# Tuning a nanobody against LgtD

The target is LgtD from Neisseria.

Target sequence: MQPLVSVLICAYNVEKYFAQSLSAVVGQTWRNLDILIVDDGSTDGTPAIARRFQEQDGRIRIISNPRNLGFIASLNIGLDELAKSGGGGGIYCAHRCRRYCLPRLD

Starting nanobody: QWQLVESGGGLVQAGGSLRLSCTASGFTFSINRMGWYRQTAGNEREWVAFIYTKGRPIYADSVKGRFTISRDNAKNTVYLQMNSLKPEDTAVYYCATQDTRRPIEMSWGQGTPVTVSS

Structure prediction before any mutation:
Amino acid sequence: MQPLVSVLICAYNVEKYFAQSLSAVVGQTWRNLDILIVDDGSTDGTPAIARRFQEQDGRIRIISNPRNLGFIASLNIGLDELAKSGGGGGIYCAHRCRRYCLPRLD
Amino acid sequence: QWQLVESGGGLVQAGGSLRLSCTASGFTFSINRMGWYRQTAGNEREWVAFIYTKGRPIYADSVKGRFTISRDNAKNTVYLQMNSLKPEDTAVYYCATQDTRRPIEMSWGQGTPVTVSS
């Protein structure tokens, strides 16, 4: 039995890389995931990519900020949302729009 | 099903104050924020303020320092306190929500008109 692991992904204008990053998360061998994407007011194809993945994977949830609020604000917004569910696993997040911190799953 | 009901609009002189309310019914746990947009004639709706579930408020630059958004979770109600009103704040104000489990759909009530006279 796999305990639930929460994955927090903050994204801003990463259309060039986002599908690849999400595919890696969705394809993890650890299957019991709660995947929360915080789209920080992206102006490119990033939100459409997030929505496309959500339509195919029920583990994905999305928060869309009304404008770019910054990474720290997006992180805090995401952490506050995850706290509502009381998840029992680790939390992993992507850093800044040009780089991702891929989740480390236990 | 859920519904949004806005109230509190009206006519006020420049420098005055109004308080808008929006009450949601039938909401689920997955709604992560509520807030306000506004629309003037001939223009797209403009974001004004949101408040996230844990009480974090976010404001458009044009209203920072003058508007305060707050939330009463027991009543599923958000309030927009609008102070130091200016004629450019004249608009129809719409309540909006976001649900994290569904494609992003802004839920819009009928709107509550606000007129600020000089």
């Amino acid at each position: 039995m796999q305990p639930l692991v929460s994955v927090l992904i903050c994204a801003y204008n990463v259309e060039k890389y986002f599908a690849q990053s999400l595919s890696a998360v969705v394809g993890q061998t650890w299957r019991n995931l709660d995947i929360l994407i915080v789209d920080d007011g992206s102006t490119d194809g990033t939100p459409a990519i997030a929505r496309r993945f959500q339509e195919q994977d029920g583990r994905i949830r999305i928060i869309s900020n009304p404008r770019n609020l910054g990474f720290i604000a997006s992180l805090n917004i995401g952490l506050d949302e995850l706290a509502k569910s009381g998840g029992g696993g680790g939390i992993y997040c992507a850093h800044r729009c040009r780089r991702y911190c891929l989740p480390r799953l236990d | 099903q859920w519904q949004l009901v806005e109230s509190g609009g009206g006519l006020v002189q420049a420098g005055g104050s109004l308080r808008l309310s929006c009450t949601a019914s039938g909401f689920t746990f997955s709604i992560n924020r509520m807030g306000w947009y506004r629309q003037t004639a001939g223009n797209e709706r403009e974001w004004v303020a949101f408040i996230y579930t844990k009480g974090r408020p976010i404001y458009a630059d044009s209203v920072k320092g003058r508007f305060t958004i707050s939330r009463d979770n027991a009543k599923n109600t958000v309030y927009l306190q609008m102070n130091s009103l200016k004629p450019e704040d004249t608009a129809v104000y719409y309540c909006a929500t976001q649900d994290t489990r569904r494609p992003i759909e802004m839920s819009w009530g009928q709107g509550t008109p606000v007129t600020v006279s000089s």

Every structure and effect on binding described here is computed rather than measured, reflecting how a structure prediction model judges the interface.

## CDR1 and the target's K84

The first candidate carries the replacement F29Y in CDR1, where the phenylalanine's backbone hydrogen-bonds to the target's K84. The change is predicted to be strongly deleterious, so the starting design remains the parent, the best design so far on which each candidate is built. The variant cannot be placed reliably on LgtD. A backbone contact does not explain why an added hydroxyl should cost so much.

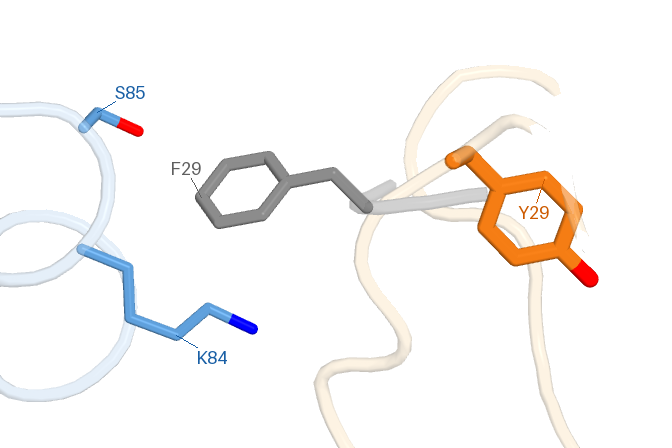
F29Y beside target K84 and S85, with the old side chain in gray, the new one in orange and target residues in blue. In every panel, a dashed line is a polar contact in that particular model; the discussion ignores those that don't recur across predictions.

Nearby, I31D puts an acid in place of an isoleucine whose backbone also bonds to target K84. The prediction is neutral, and the parent stays. The aspartate keeps that bond and adds a salt bridge to the lysine. Charge pairs often gain little over their interactions with water, which may be the case here.

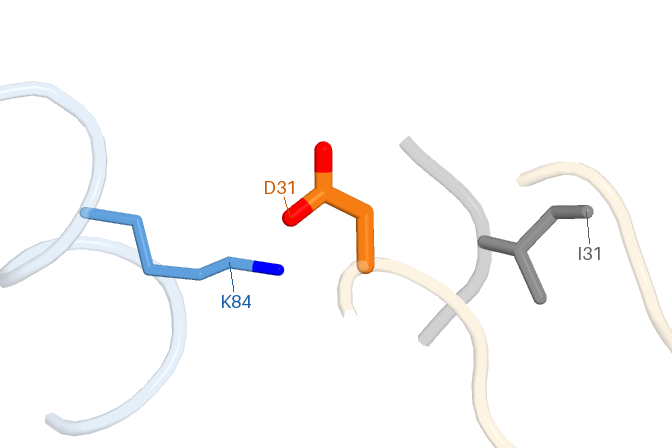
I31D and target K84, with the old binder laid onto the new pose.

F29Q trades the CDR1 phenylalanine, with its backbone bond to target K84, for a flexible amide. This is predicted to be deleterious and is set aside. No dependable pose emerges. Since tyrosine and glutamine are both more polar than phenylalanine, the plain hydrophobic ring may help hold the loop in shape.

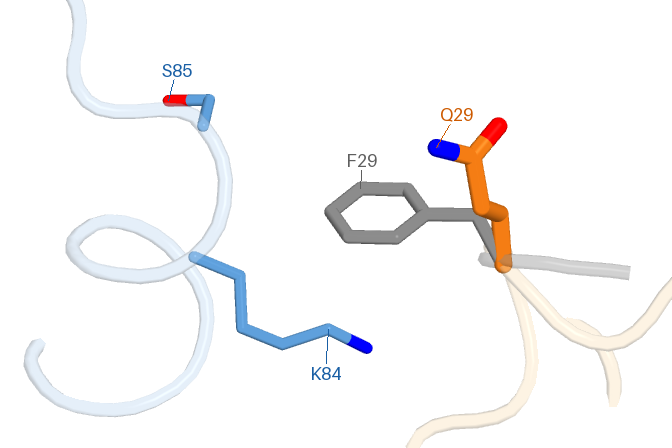
F29Q near target K84 and S85.

## Along the target's strand

N32Y/I104Y introduces tyrosines into two loops. In CDR1, N32 rests against the target's strand residue I63, while I104 in CDR3 has no consistent contact with LgtD. Together they are predicted to be highly deleterious, and neither is kept. The binding pose becomes uncertain. Crowding by a larger ring is plausible, but the loss cannot be assigned to either replacement.

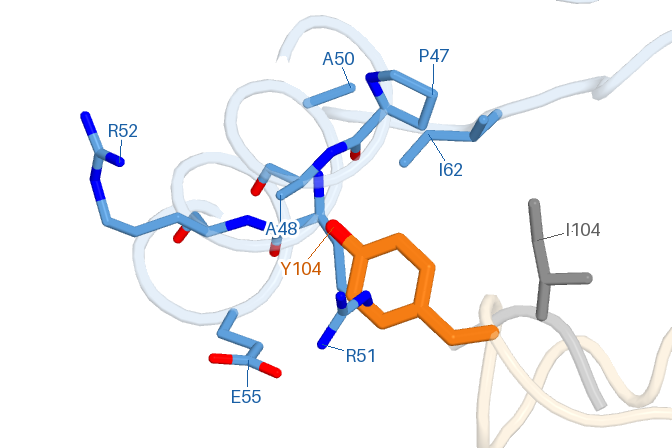
I104Y laid onto the earlier design's pose, near target R51, R52, E55 and I62.

T100P alters a CDR3 threonine that lies against target R61 and I62. Its backbone hydrogen-bonds to target Q54 and to the backbone of I62. The predicted effect is severely deleterious, leaving the parent unchanged. The model finds no convincing complex. Proline lacks an amide hydrogen and restricts backbone angles, so it probably disrupts the loop's pairing with the strand.

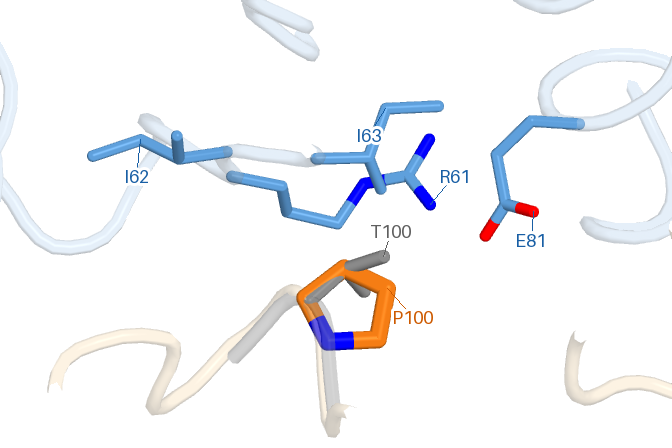
T100P beside target R61, I62, I63 and E81.

## Between the target's strand and helix

In CDR2, Y52T shortens a residue that hydrogen-bonds to target N65 and touches I77 on the target's helix. It is predicted to be beneficial, and this candidate becomes the parent.

The threonine gives up the N65 bond but still meets target I77, and it now contacts and hydrogen-bonds to target D80. Its neighbors adjust: binder T53 bonds to the D80 backbone, binder I31 settles against target K84, and framework W47 reaches target L69. Meanwhile, binder R56 leaves target I77, and binder Y59 loses its backbone bond to target R67. The smaller side chain may let CDR2 sit more snugly on the helix.

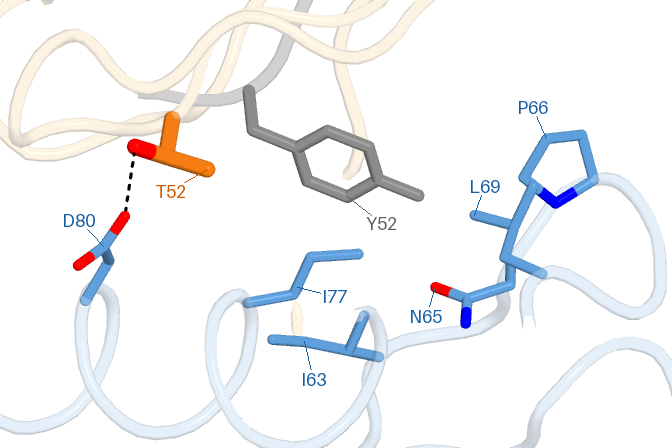
Y52T among target N65, P66, I77 and D80.

R33G removes the side chain of a CDR1 arginine that hydrogen-bonds to the backbone of target S64. The model rates it strongly deleterious, so arginine stays. With no trustworthy pose, the reason can only be inferred: glycine cannot reach across to the strand, and it may also loosen the loop.

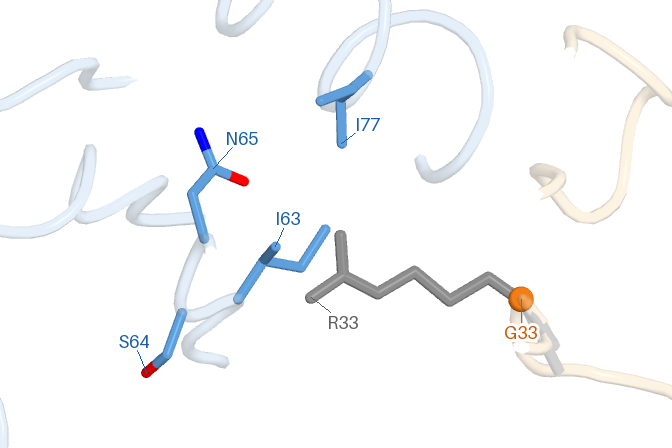
R33G laid onto the earlier design's pose, near target I63, S64, N65 and I77.

The next candidate is F50M/R101S. In CDR2, F50 presses on target P66. In CDR3, R101 bonds to the backbone of target G58 and lies against target R61, despite their shared positive charge. The pair is predicted to be very deleterious and is dropped. The nanobody no longer has a well-defined position. Any relief from charge repulsion may be outweighed by losing the ring, the arginine's contacts or both.

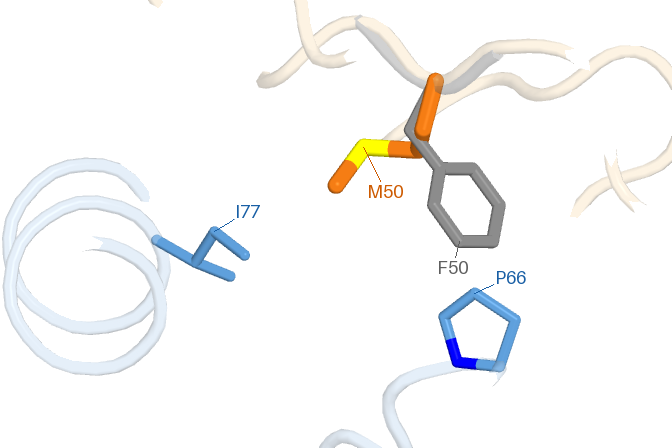
F50M laid onto the earlier design's pose, beside target P66 and I77.

## CDR3 around the target's Q54 and I62

P103M replaces a CDR3 proline nestled against target R51, Q54 and I62. A large deleterious effect is predicted, and the proline is retained. The model cannot settle on a complex. Methionine is hydrophobic too, but much more flexible, which suggests that the proline's compact, rigid ring matters to this loop.

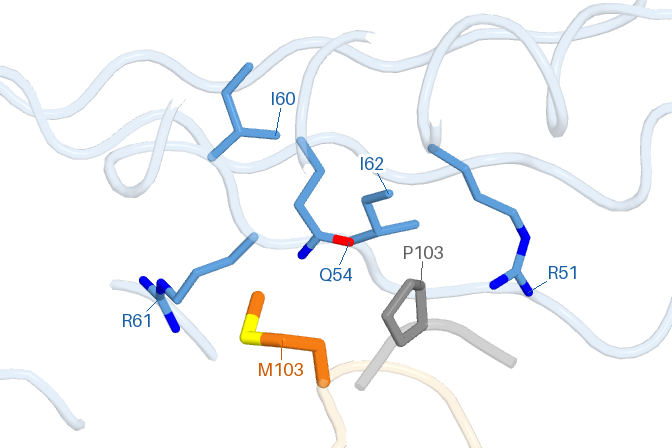
P103M laid onto the earlier design's pose, near target R51, Q54 and I62.

With T100Y, an aromatic ring replaces the threonine that, in this parent, touches target I62 and makes backbone hydrogen bonds to target Q54 and I62. This too is predicted to be strongly deleterious and is discarded. No reliable pose results. Taken with the proline result, it suggests that strand pairing needs both a suitable backbone and a modest side chain.

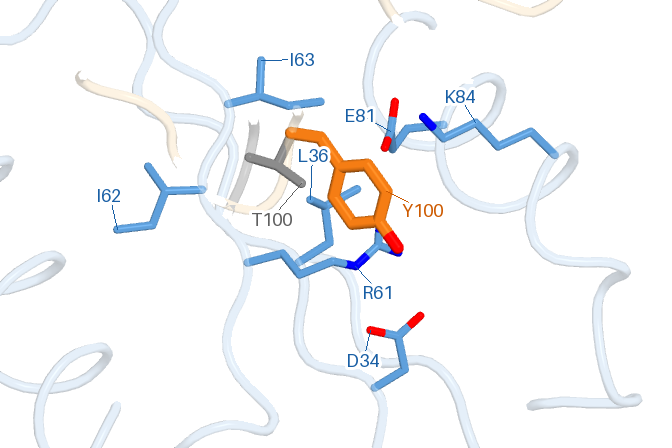
T100Y laid onto the earlier design's pose, near target R61, I62, I63 and E81.

## CDR1 and CDR2 against the helix

I31D is now tested in the parent carrying Y52T, where the isoleucine both leans on target K84 and bonds to it through the backbone. Here the replacement is predicted to be beneficial, and it is carried forward. The aspartate keeps only the backbone bond, with no salt bridge, and binder K54 loses touch with target A83. These contacts do not explain the gain, but the result shows that a replacement's predicted effect can depend on its background.

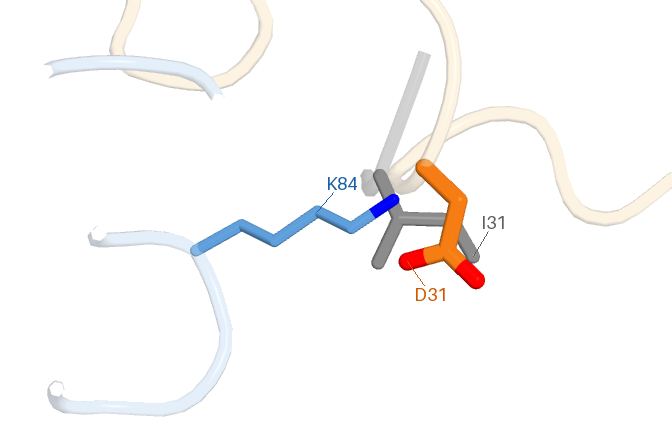
I31D beside target K84.

T53Y enlarges a CDR2 threonine that currently rests on target K84. The prediction is sharply deleterious, so the parent stands. Yet the tyrosine touches target D80, E81 and K84 and hydrogen-bonds to the backbones of D80 and K84. Elsewhere, framework D61 loses its salt bridge to target R67. Accommodating the ring may shift the nanobody, buying local contacts at the expense of the overall fit.

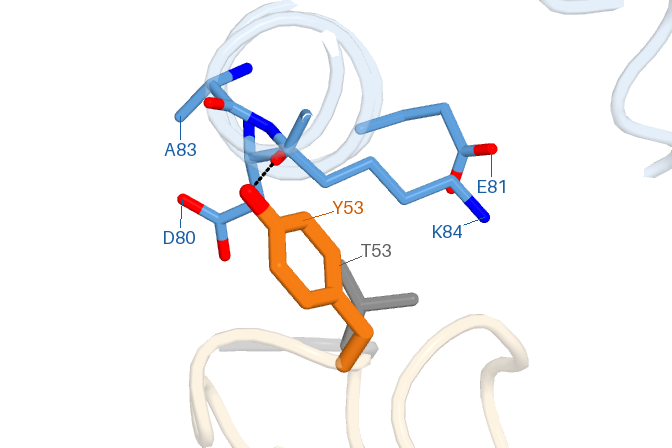
T53Y against target D80, E81, A83 and K84.

F50W/D99S changes both CDR2 and CDR3. Binder F50 now contacts target P66, L69 and I77, whereas binder D99 has no steady partner on LgtD. The combination is predicted to be beneficial, and both replacements join the parent.

The tryptophan spreads across target I63, N65, P66 and I77, leaving L69, while the serine only grazes target I62. Binder R33 exchanges its bond to target S64 for contact with I63 and a salt bridge to E81, and binder T52 regains contact with target I77. The broader ring plausibly fills the space between strand and helix better, though removing the acid could also help redirect R33. Neither replacement is tested alone, so the credit belongs to the pair.

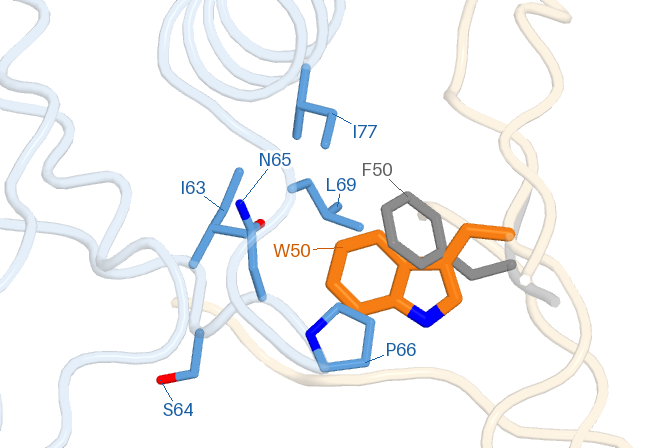
F50W among target I63, N65, P66, L69 and I77.

## CDR2 around the target's D80

R56K is a conservative swap in CDR2, where the arginine lies against target N76 and forms a salt bridge with target D80. It is predicted to be deleterious and is not adopted. Lysine keeps the salt bridge and touches D80, but loses N76. Positive charge alone seems insufficient, and arginine's longer reach and flat tip may be what let it engage both residues.

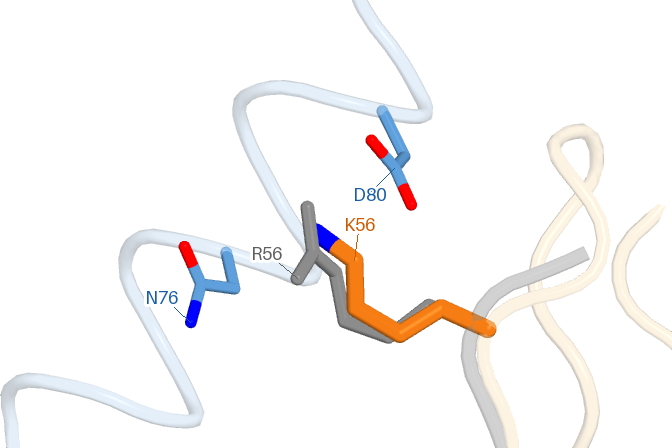
R56K beside target N76 and D80.

T53N replaces a threonine that, in this parent, bonds to the backbone of target D80 and contacts target K84. The model calls it neutral, and threonine stays. Asparagine preserves the hydrogen bond without the K84 contact, suggesting that another small polar residue can do much the same job.

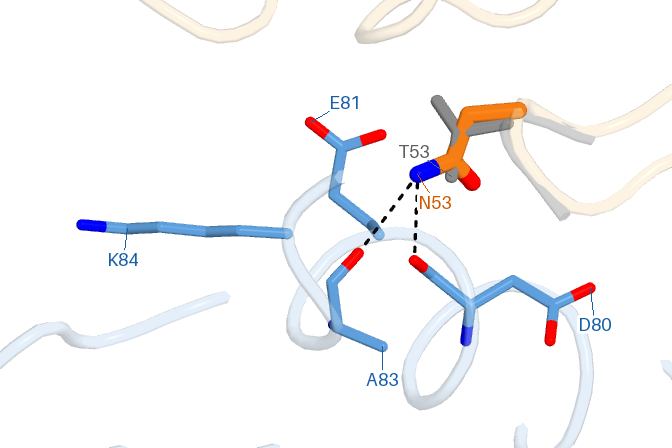
T53N near target D80, E81, A83 and K84.

R56M puts an uncharged chain in place of the arginine that spans target N76 and D80. The predicted effect is deleterious, so the parent holds. Methionine touches target N76 and I77 but cannot form the salt bridge. Binder T53 rearranges its bonding to target D80, binder T52 loses target I77, and R102 in CDR3 loses its bond to the backbone of target E55. Alongside the lysine result, this suggests that the site favors charge and packing together.

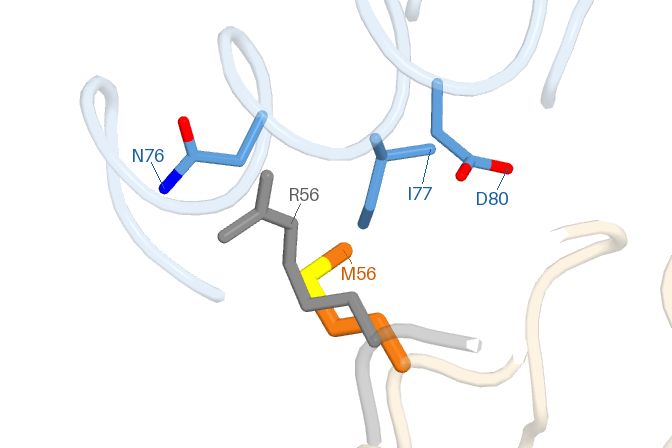
R56M beside target N76, I77 and D80.

T53V/R56Q changes both CDR2 positions at once. The threonine bonds to target D80's backbone and touches K84, while the arginine meets target N76 and pairs with D80. This candidate is predicted to be deleterious and is not kept. Valine retains the K84 contact but has no hydroxyl for the hydrogen bond, and glutamine only brushes D80. Again, binder T52 loses target I77 and binder R102 loses its bond to target E55. A looser hold on D80 is a likely cause, although the two contributions cannot be separated.

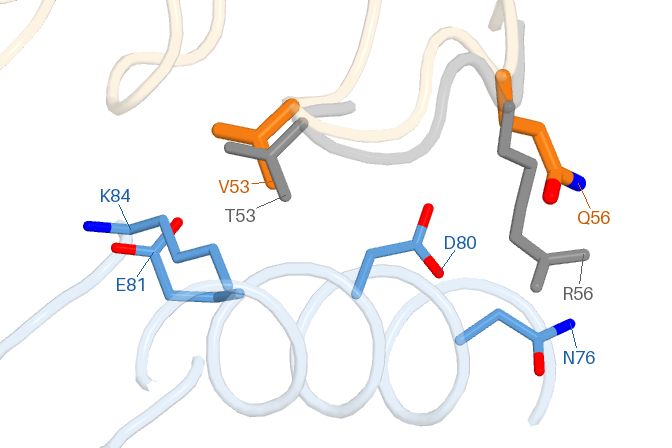
T53V/R56Q near target N76, D80, E81 and K84.

## The whole interface

The best design in the series carries I31D/F50W/Y52T/D99S. Its interface is modelled with confidence and is predicted to be far better than that of the starting nanobody.

Final sequence: QWQLVESGGGLVQAGGSLRLSCTASGFTFSDNRMGWYRQTAGNEREWVAWITTKGRPIYADSVKGRFTISRDNAKNTVYLQMNSLKPEDTAVYYCATQSTRRPIEMSWGQGTPVTVSS

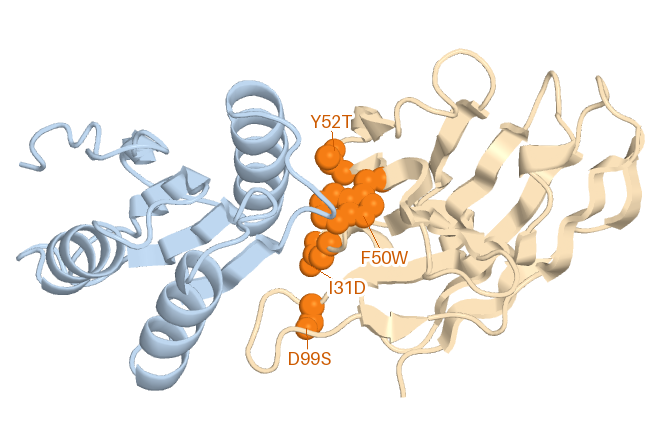
The final complex, with LgtD in pale blue, the nanobody in pale orange and side chains that differ from the start as orange spheres.

On the target's helix around D80, the predictions favor small polar side chains at binder positions 52 and 53, with an arginine at 56 to supply both charge and packing. Between helix and strand, they favor a broad aromatic at 50, with tryptophan tested only alongside serine at 99, and an arginine at 33 that reaches target I63 and E81. The framework contributes too, with W47 covering target P66, R67 and L69, and binder D61 pairing with R67.

Along the target's strand, the predictions favor a compact threonine at binder position 100, its backbone paired with target I62. They also favor F29, D31 and P103 in the binder's loops, even though none makes a steady target contact in the final model.

The replacements they disfavor are bulky rings at 52, 53 or 100, proline at 100, more polar residues at 29, a flexible chain at 103 and the loss of arginine at 33 or 56. Against this surface, predicted binding appears to depend more on side chains that fit and loops that hold their shape than on simply adding contacts.